# Redesigning a minibinder against a Fibrobacter carboxypeptidase regulatory-like domain

The starting design is a 63-residue minibinder that lays its fourth strand alongside a strand of its target, a carboxypeptidase regulatory-like domain-containing protein from Fibrobacter. All structures and binding outcomes here come from a prediction model, not from experiment.

Target sequence: MLFLCLPLLQLAACLQNAESSRVPVRYTVLVRDSYTGETIEGAEVALTGEDETERKLKTNDAGRVVFPSLESYVNQVIVTKKDYIPTDTVDVVTVSDTSLSLMLRTLNLTLTPKDSASADSTTDSE

Starting binder: SIEALMNYEDLPEFEVIGDDGKTYPVLELEEDGKTYYYIFKKLNDDENPQYAFIKVVDASELQ

Predicted complex (target, then binder):
């Protein structure tokens, strides 16, 4: 029965607490069009850590979004925007010195426009 | 403060050369009418830059 696994989960939690001294990371995702290189405003960035907690934010007018403090060093990053093919990436923050008080990291991603060439320029009236 | 830095959207925008000849990225933040420089060390050279915070100084100390 699933409830009999609780002792193992409690033991794993103790091991994770021993490893819970984490360096805070301000995490920035920058999103650009893969074809033009221009920044993409309003792209939804979904960040999922090792505990499967998902956080979603949208890029600003500079194509950037900031997650002020990561809860995991390994994150799945899914970026979506209308008329673009979604991107699914795993990013790993390397920490070689756990005595650091803070790190910054920027993940640069691109989105590729969907293949709907002929009429999709400025007529999207959203 | 570190909390202000964590919520700031800007990346380190300029660099200074330290007395050791090494280059240090710097972020400027204004807090309570005072200007502070947050000094970093660049940790890598790839397309996904990563920085370690070193210290914060009053902007007047960098003159």
């Amino acid at each position: 029965m699933l409830f009999l696994c609780l002792p193992l989960l409690q033991l794993a939690a103790c091991l994770q607490n021993a490893e819970s001294s984490r360096v805070p990371v301000r995490y920035t995702v920058l999103v650009r069009d893969s074809y033009t290189g221009e920044t993409i405003e309003g792209a939804e960035v979904a960040l999922t850590g090792e505990d499967e907690t998902e956080r979603k934010l949208k890029t600003n007018d500079a194509g950037r979004v900031v997650f002020p403090s990561l809860e995991s060093y390994v994150n799945q990053v899914i970026v979506t925007k209308k008329d673009y093919i979604p991107t699914d990436t795993v990013d790993v923050v390397t920490v070689s010195d756990t005595s650091l008080s803070l790190m910054l990291r920027t993940l640069n991603l691109t989105l590729t426009p969907k293949d709907s060439a002929s009429a999709d320029s400025t007529t999207d009236s959203e | 403060s570190i909390e202000a830095l964590m919520n700031y959207e800007d990346l380190p925008e300029f660099e200074v050369i330290g007395d050791d000849g090494k280059t240090y990225p710097v972020l400027e933040l204004e807090e309570d009418g005072k200007t502070y420089y947050y000094i970093f060390k660049k940790l890598n050279d790839d397309e996904n830059p990563q920085y370690a915070f070193i210290k914060v100084v009053d902007a007047s100390e960098l003159q």

The backbones of binder P49, Y51 and F53 hydrogen-bond to those of target T106, L104 and L102. The binder's first helix covers target L102 with I2, L5 and M6. The loop after it, Y8 to P12, runs across target R26, T28, N60, R64, V66 and L104.

## Round 1: I2P+M6R

With I2P+M6R, predicted binding is improved, and this design becomes the incumbent, the base for further changes. In the helix, I2 rests on target L102, which P2 only grazes. M6 spreads over target P24, V25, R26, S69 and L102, whereas R6 lies against P68 and L102. These lighter contacts do not explain the gain, and neither change is isolated.

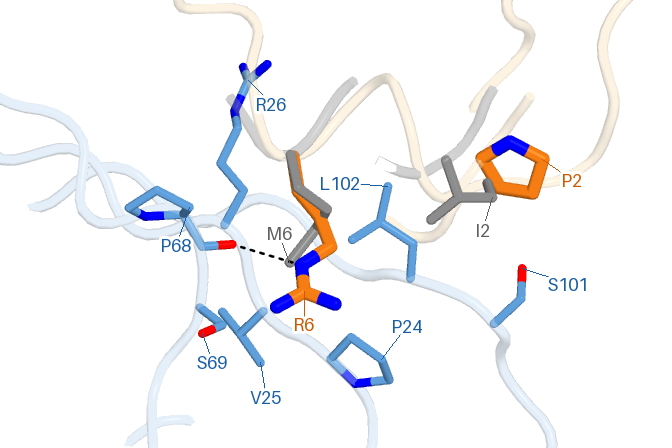
Binder I2P+M6R near target P24, R26, P68 and L102, with old side chains gray, new ones orange and target residues blue. The close-ups each come from a single predicted structure, whose polar contacts are dashed; the discussion ignores those that don't recur across predictions.

## Round 2: F40Y+F53V

F40Y+F53V is expected to be a much weaker binder, so the incumbent stays. F40, in the third strand, sits against target L104, but the more polar Y40 has no steady contact. V53 keeps the backbone bond to target L102 and touches L102 and L104. The pose shifts: binder Y38 reaches target L102, binder L5 leaves it, and L5 and Y8 lose their backbone bonds to target R26. Either change could be responsible.

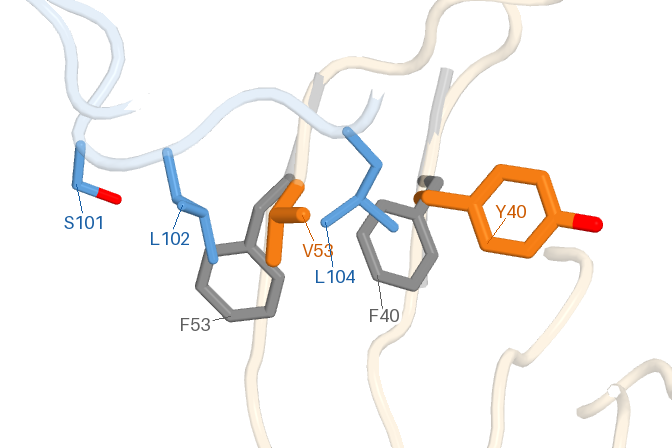
Binder F40Y+F53V beside target S101, L102 and L104.

## Round 3: L5Q+F53I

L5Q+F53I is predicted to impair binding severely and is discarded. Q5 has neither the leucine's contact with target L102 nor its backbone bond to target R26. I53 stays paired with the target strand, but the binder moves and its loop loses contacts with target R26 and V66. Polar glutamine is probably a poor partner for a leucine, though losing the ring at binder position 53 may also matter.

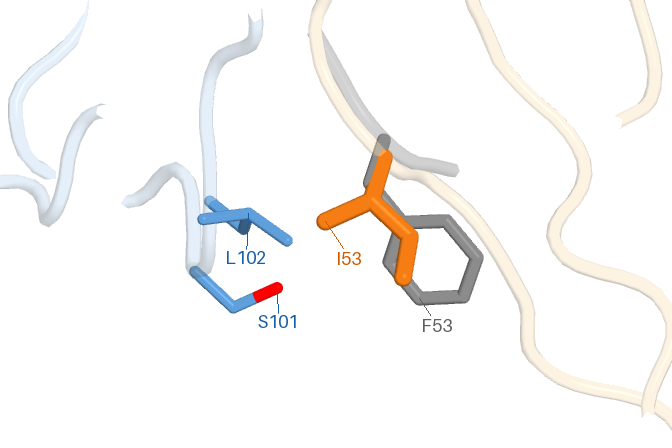
Binder F53I beside target S101 and L102.

## Round 4: R6Q+Y8V

R6Q+Y8V leaves predicted binding essentially unchanged, and the incumbent is retained. Q6 only brushes target P68 and L102, where R6 rests, along with P24 and S69. V8 bonds to target R26 just as Y8 does. That bond uses the binder's backbone, which may be why the ring appears dispensable.

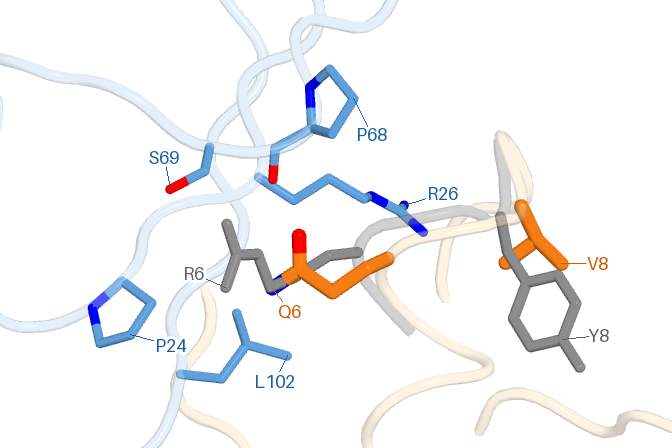
Binder R6Q+Y8V with target P24, R26, P68, S69 and L102.

## Round 5: Y8S+V56P

Y8S+V56P is more likely to bind, by the model, and both changes carry forward. S8 preserves the backbone bond to target R26. Binder position 56, in the fourth strand, has no steady target contact as valine or proline. Proline might help by restricting the backbone, but the contacts offer no explanation.

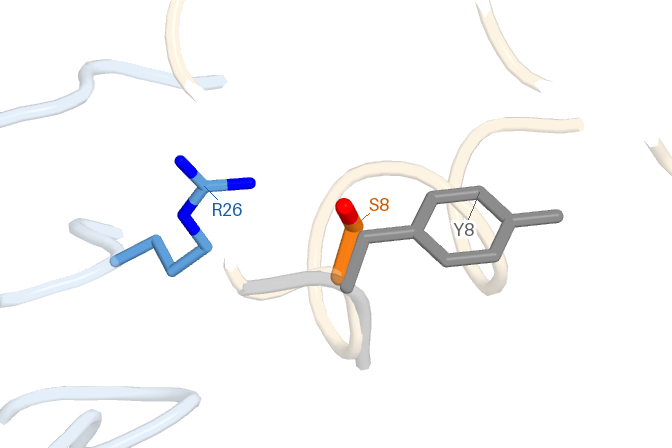
Binder Y8S next to target R26.

## Round 6: L5M+F40Y

Predicted binding is sharply reduced by L5M+F40Y, and the pair is dropped. M5 loses the leucine's hold on target R26 and L102, Y40 again fails to engage target L104, and the binder loop gives up contacts with target R26, N60 and V66. Methionine is hydrophobic too, so shape may count at position 5, although F40Y could account for the loss by itself.

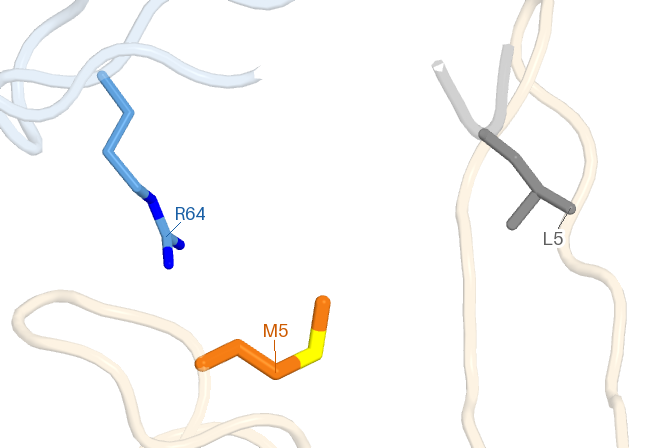
Binder L5M with target R64, the old binder laid onto the new pose.

## Round 7: L5E+N48D

By the model, L5E+N48D is far less likely to bind than the incumbent, which stands. D48, in the loop before the fourth strand, keeps the asparagine's contacts and adds hydrogen bonds to target R105 and N108. E5, however, lets go of target R26 and L102. In the shifted pose, binder D10 gains a salt bridge to target R26, but S8 and D10 lose their backbone bonds to it. The new polar contacts apparently cannot make up for replacing a hydrophobic anchor with a charge.

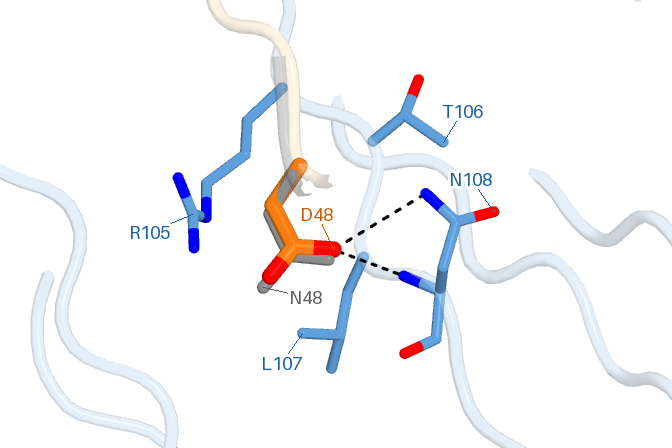
Binder N48D alongside target R105, T106, L107 and N108.

## Round 8: E9F+L27T

E9F+L27T is predicted to impair binding greatly and is not kept. E9 hydrogen-bonds to target N60 and leans on V66, while the phenyl ring, unable to make that bond, only skims N60 and R64. In the binder's second strand, T27 loses the leucine's faint touch on target R26 and L104. Target R26 gains a backbone bond from binder R6 but loses the one from D10. A bulky ring may fit this loop poorly.

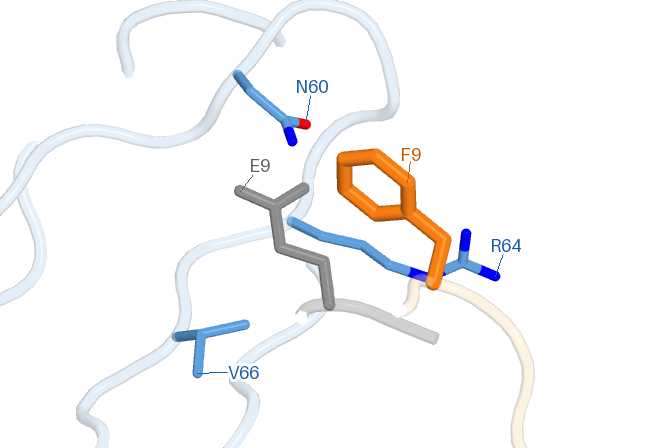
Binder E9F near target N60, R64 and V66.

## Round 9: R6M+L27G

R6M+L27G is expected to be a far weaker binder, leaving the incumbent in place. The restored methionine makes fuller contact than R6, covering target P24, R26, P68, S69 and L102. G27 makes no steady contact, however. Binder P12 and Y51 come away from target L104, and binder E9 from target V66. L27 may support the interface from behind, a job that neither glycine nor threonine would do well.

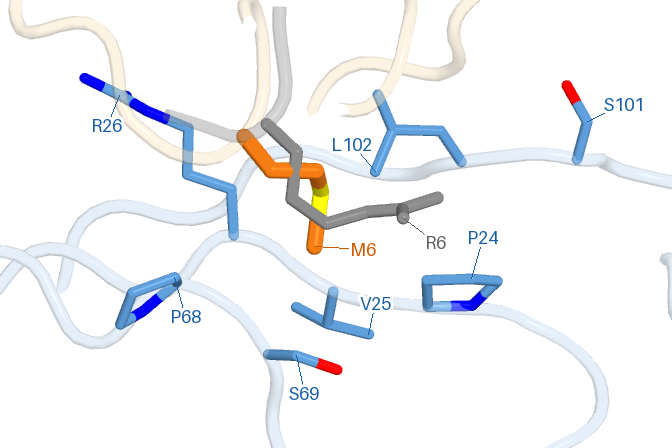
Binder R6M among target P24, R26, P68, S69 and L102.

## Round 10: E9S+Y51L

E9S+Y51L is predicted to improve binding and becomes the incumbent. S9 trades the glutamate's contacts with target N60 and V66 for a backbone bond to R64, and binder L11 settles against target T28 and R64. L51 keeps both the backbone pairing and the side-chain contact with target L104. The smaller residues may let the loop seat more closely, but the credit cannot be divided.

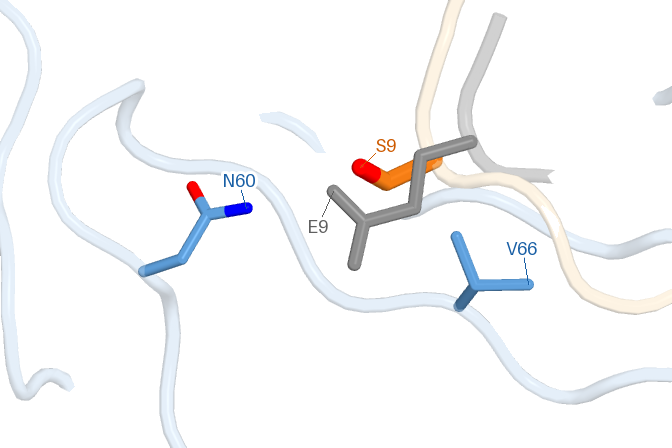
Binder E9S with target N60 and V66.

## Round 11: N44Y+P49L

With N44Y+P49L, predicted binding is greatly reduced, and neither change is adopted. Binder loop position 44 swaps a glancing contact with target R105 for one with T94. L49 keeps the backbone bond to target T106 but no longer nestles against it. Binder N48 loses its bond to target R105, and binder L11 leaves target T28. Proline's rigidity plausibly shapes the entry to the fourth strand.

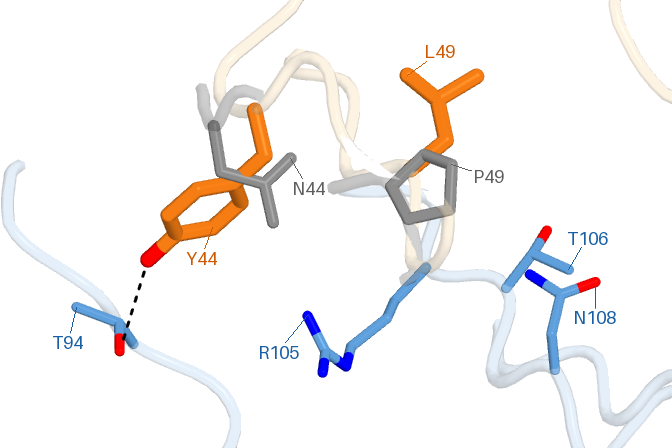
Binder N44Y+P49L near target T94, R105, T106 and N108.

## Round 12: E47A+L51W

E47A+L51W is less likely to bind, by the model, so the incumbent holds. A47 retains the backbone bond to target N108, and W51 still pairs with and touches target L104. The losses lie elsewhere, as binder S9 and L11 release target R64 and L11 also leaves T28. Tryptophan's bulk may unseat that loop, which would fit the gain when leucine replaces tyrosine.

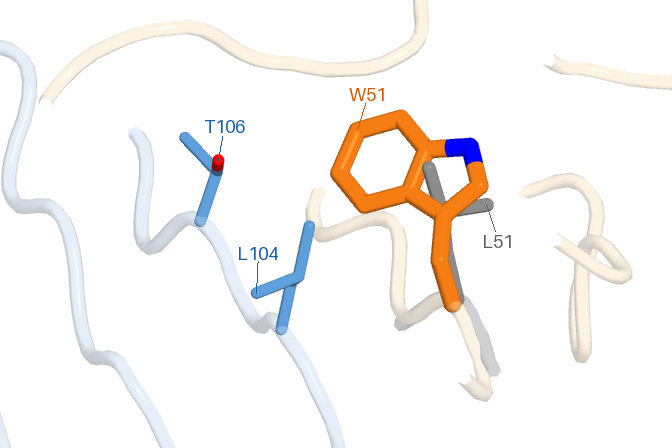
Binder L51W beside target L104 and T106.

## Round 13: R6K+L43A

R6K+L43A is expected to bind much more weakly and is set aside. K6 keeps the arginine's charge and its contact with target L102, while the short A43 loses the leucine's contact with target M103. Binder Q50 moves onto M103, and binder S9 exchanges its bond to target R64 for contact with V66. Lost hydrophobic cover at loop position 43 seems the likelier cause.

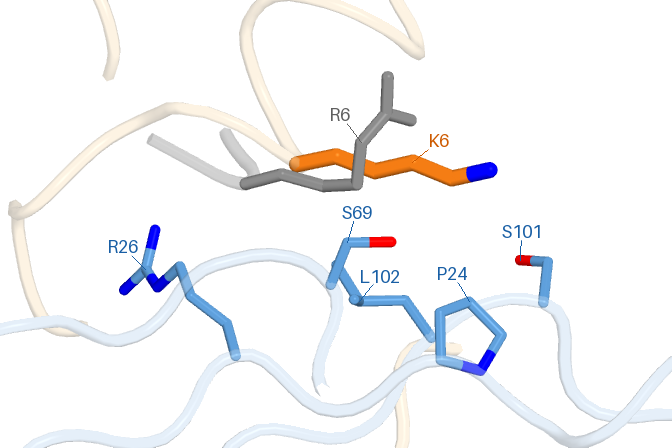
Binder R6K with target P24, R26, S69, S101 and L102.

## Round 14: S8K+L51D

The model makes S8K+L51D far less likely to bind, and the incumbent remains. The binder cannot be placed reliably, so its new contacts are unknown. Aspartate would put a charge where L51 meets hydrophobic target L104, and lysine would bring positive charge near target R26, the backbone partner of S8. Either could be disruptive.

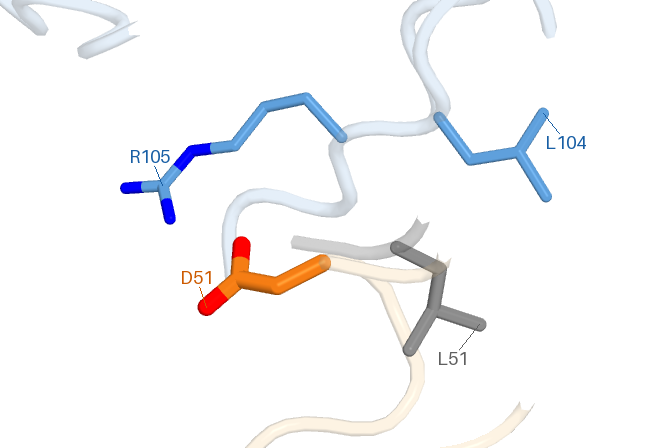
Binder L51D with target L104 and R105.

## Round 15: N48D+A52Q

N48D+A52Q brings a large drop in predicted binding and is rejected. D48 hydrogen-bonds to target N108 but lacks the asparagine's contacts with R105 and L107. A52 sits on target L100, whereas the longer Q52 lies against M103. The pose shifts, taking binder S9 and L11 off target R64. Since D48 keeps its local contacts in round 7, crowding at position 52 is a reasonable suspect.

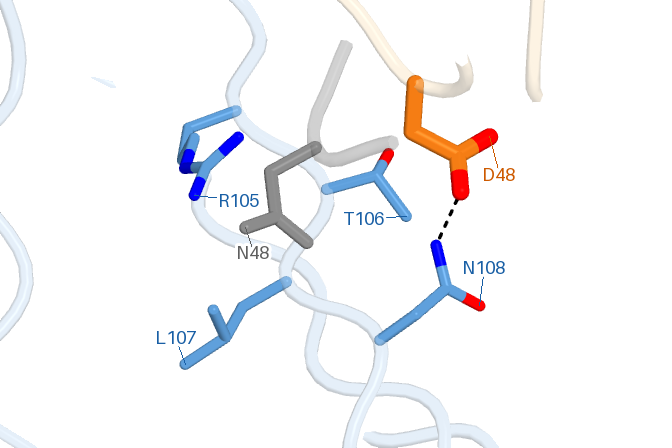
Binder N48D near target R105, T106, L107 and N108.

## Round 16: L11F+Q50K

L11F+Q50K is predicted to impair binding and does not replace the incumbent. F11 keeps the leucine's contact with target R64 but not T28, and binder S9 loses its bond to R64. K50 bonds to target T94 and touches M103, but gives up the glutamine's hydrogen bond and contact with R105. Repulsion between lysine and that arginine may contribute.

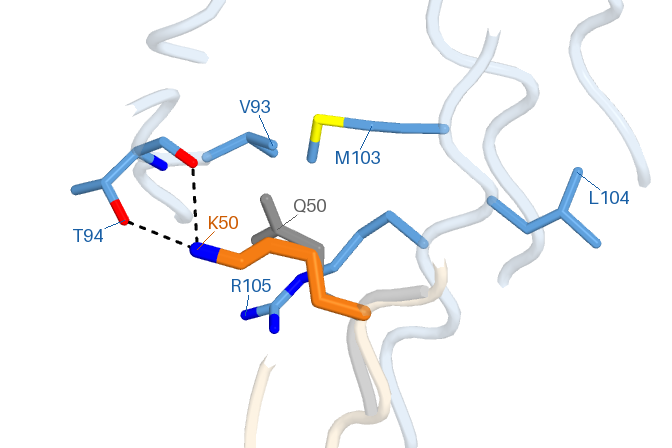
Binder Q50K among target V93, T94, M103, L104 and R105.

## Final design: I2P+M6R+Y8S+E9S+Y51L+V56P

The best design combines the changes of rounds 1, 5 and 10 and is expected to be a much stronger binder than the start. Its interface is modelled with confidence.

Final binder: SPEALRNSSDLPEFEVIGDDGKTYPVLELEEDGKTYYYIFKKLNDDENPQLAFIKPVDASELQ

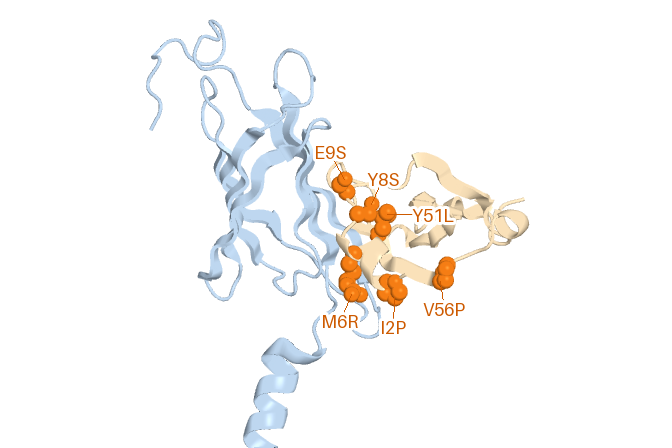
The whole final complex, with the target pale blue, the binder pale orange and side chains that differ from the start as orange spheres.

## What this target wants from a binder

The predictions favor a binder whose backbone at positions 49, 51 and 53 pairs with target T106, L104 and L102, with hydrophobic side chains around that seam. Binder L5 and F53 cover target L102, and binder P12, F40 and L51 cover target L104. Binder L43 meets target M103, and the small A52 meets target L100. At the polar end, the model favors a rigid P49 between the neutral amides N48 and Q50, which bond to target T94, R105 and N108.

A second anchor is target R26, held by the backbones of binder L5, S8 and D10. Serines at binder positions 8 and 9 suit this loop, with L11 against target T28 and R64. Many designs with reduced predicted binding lose contacts here, even when the changes lie elsewhere.

The predictions argue against replacing binder L5, F40 or F53, shrinking L27 or L43, adding bulk at 9, 11, 51 or 52, and putting charge at 8, 50 or 51. Every change is tested in a pair, so these preferences for single positions remain inferences.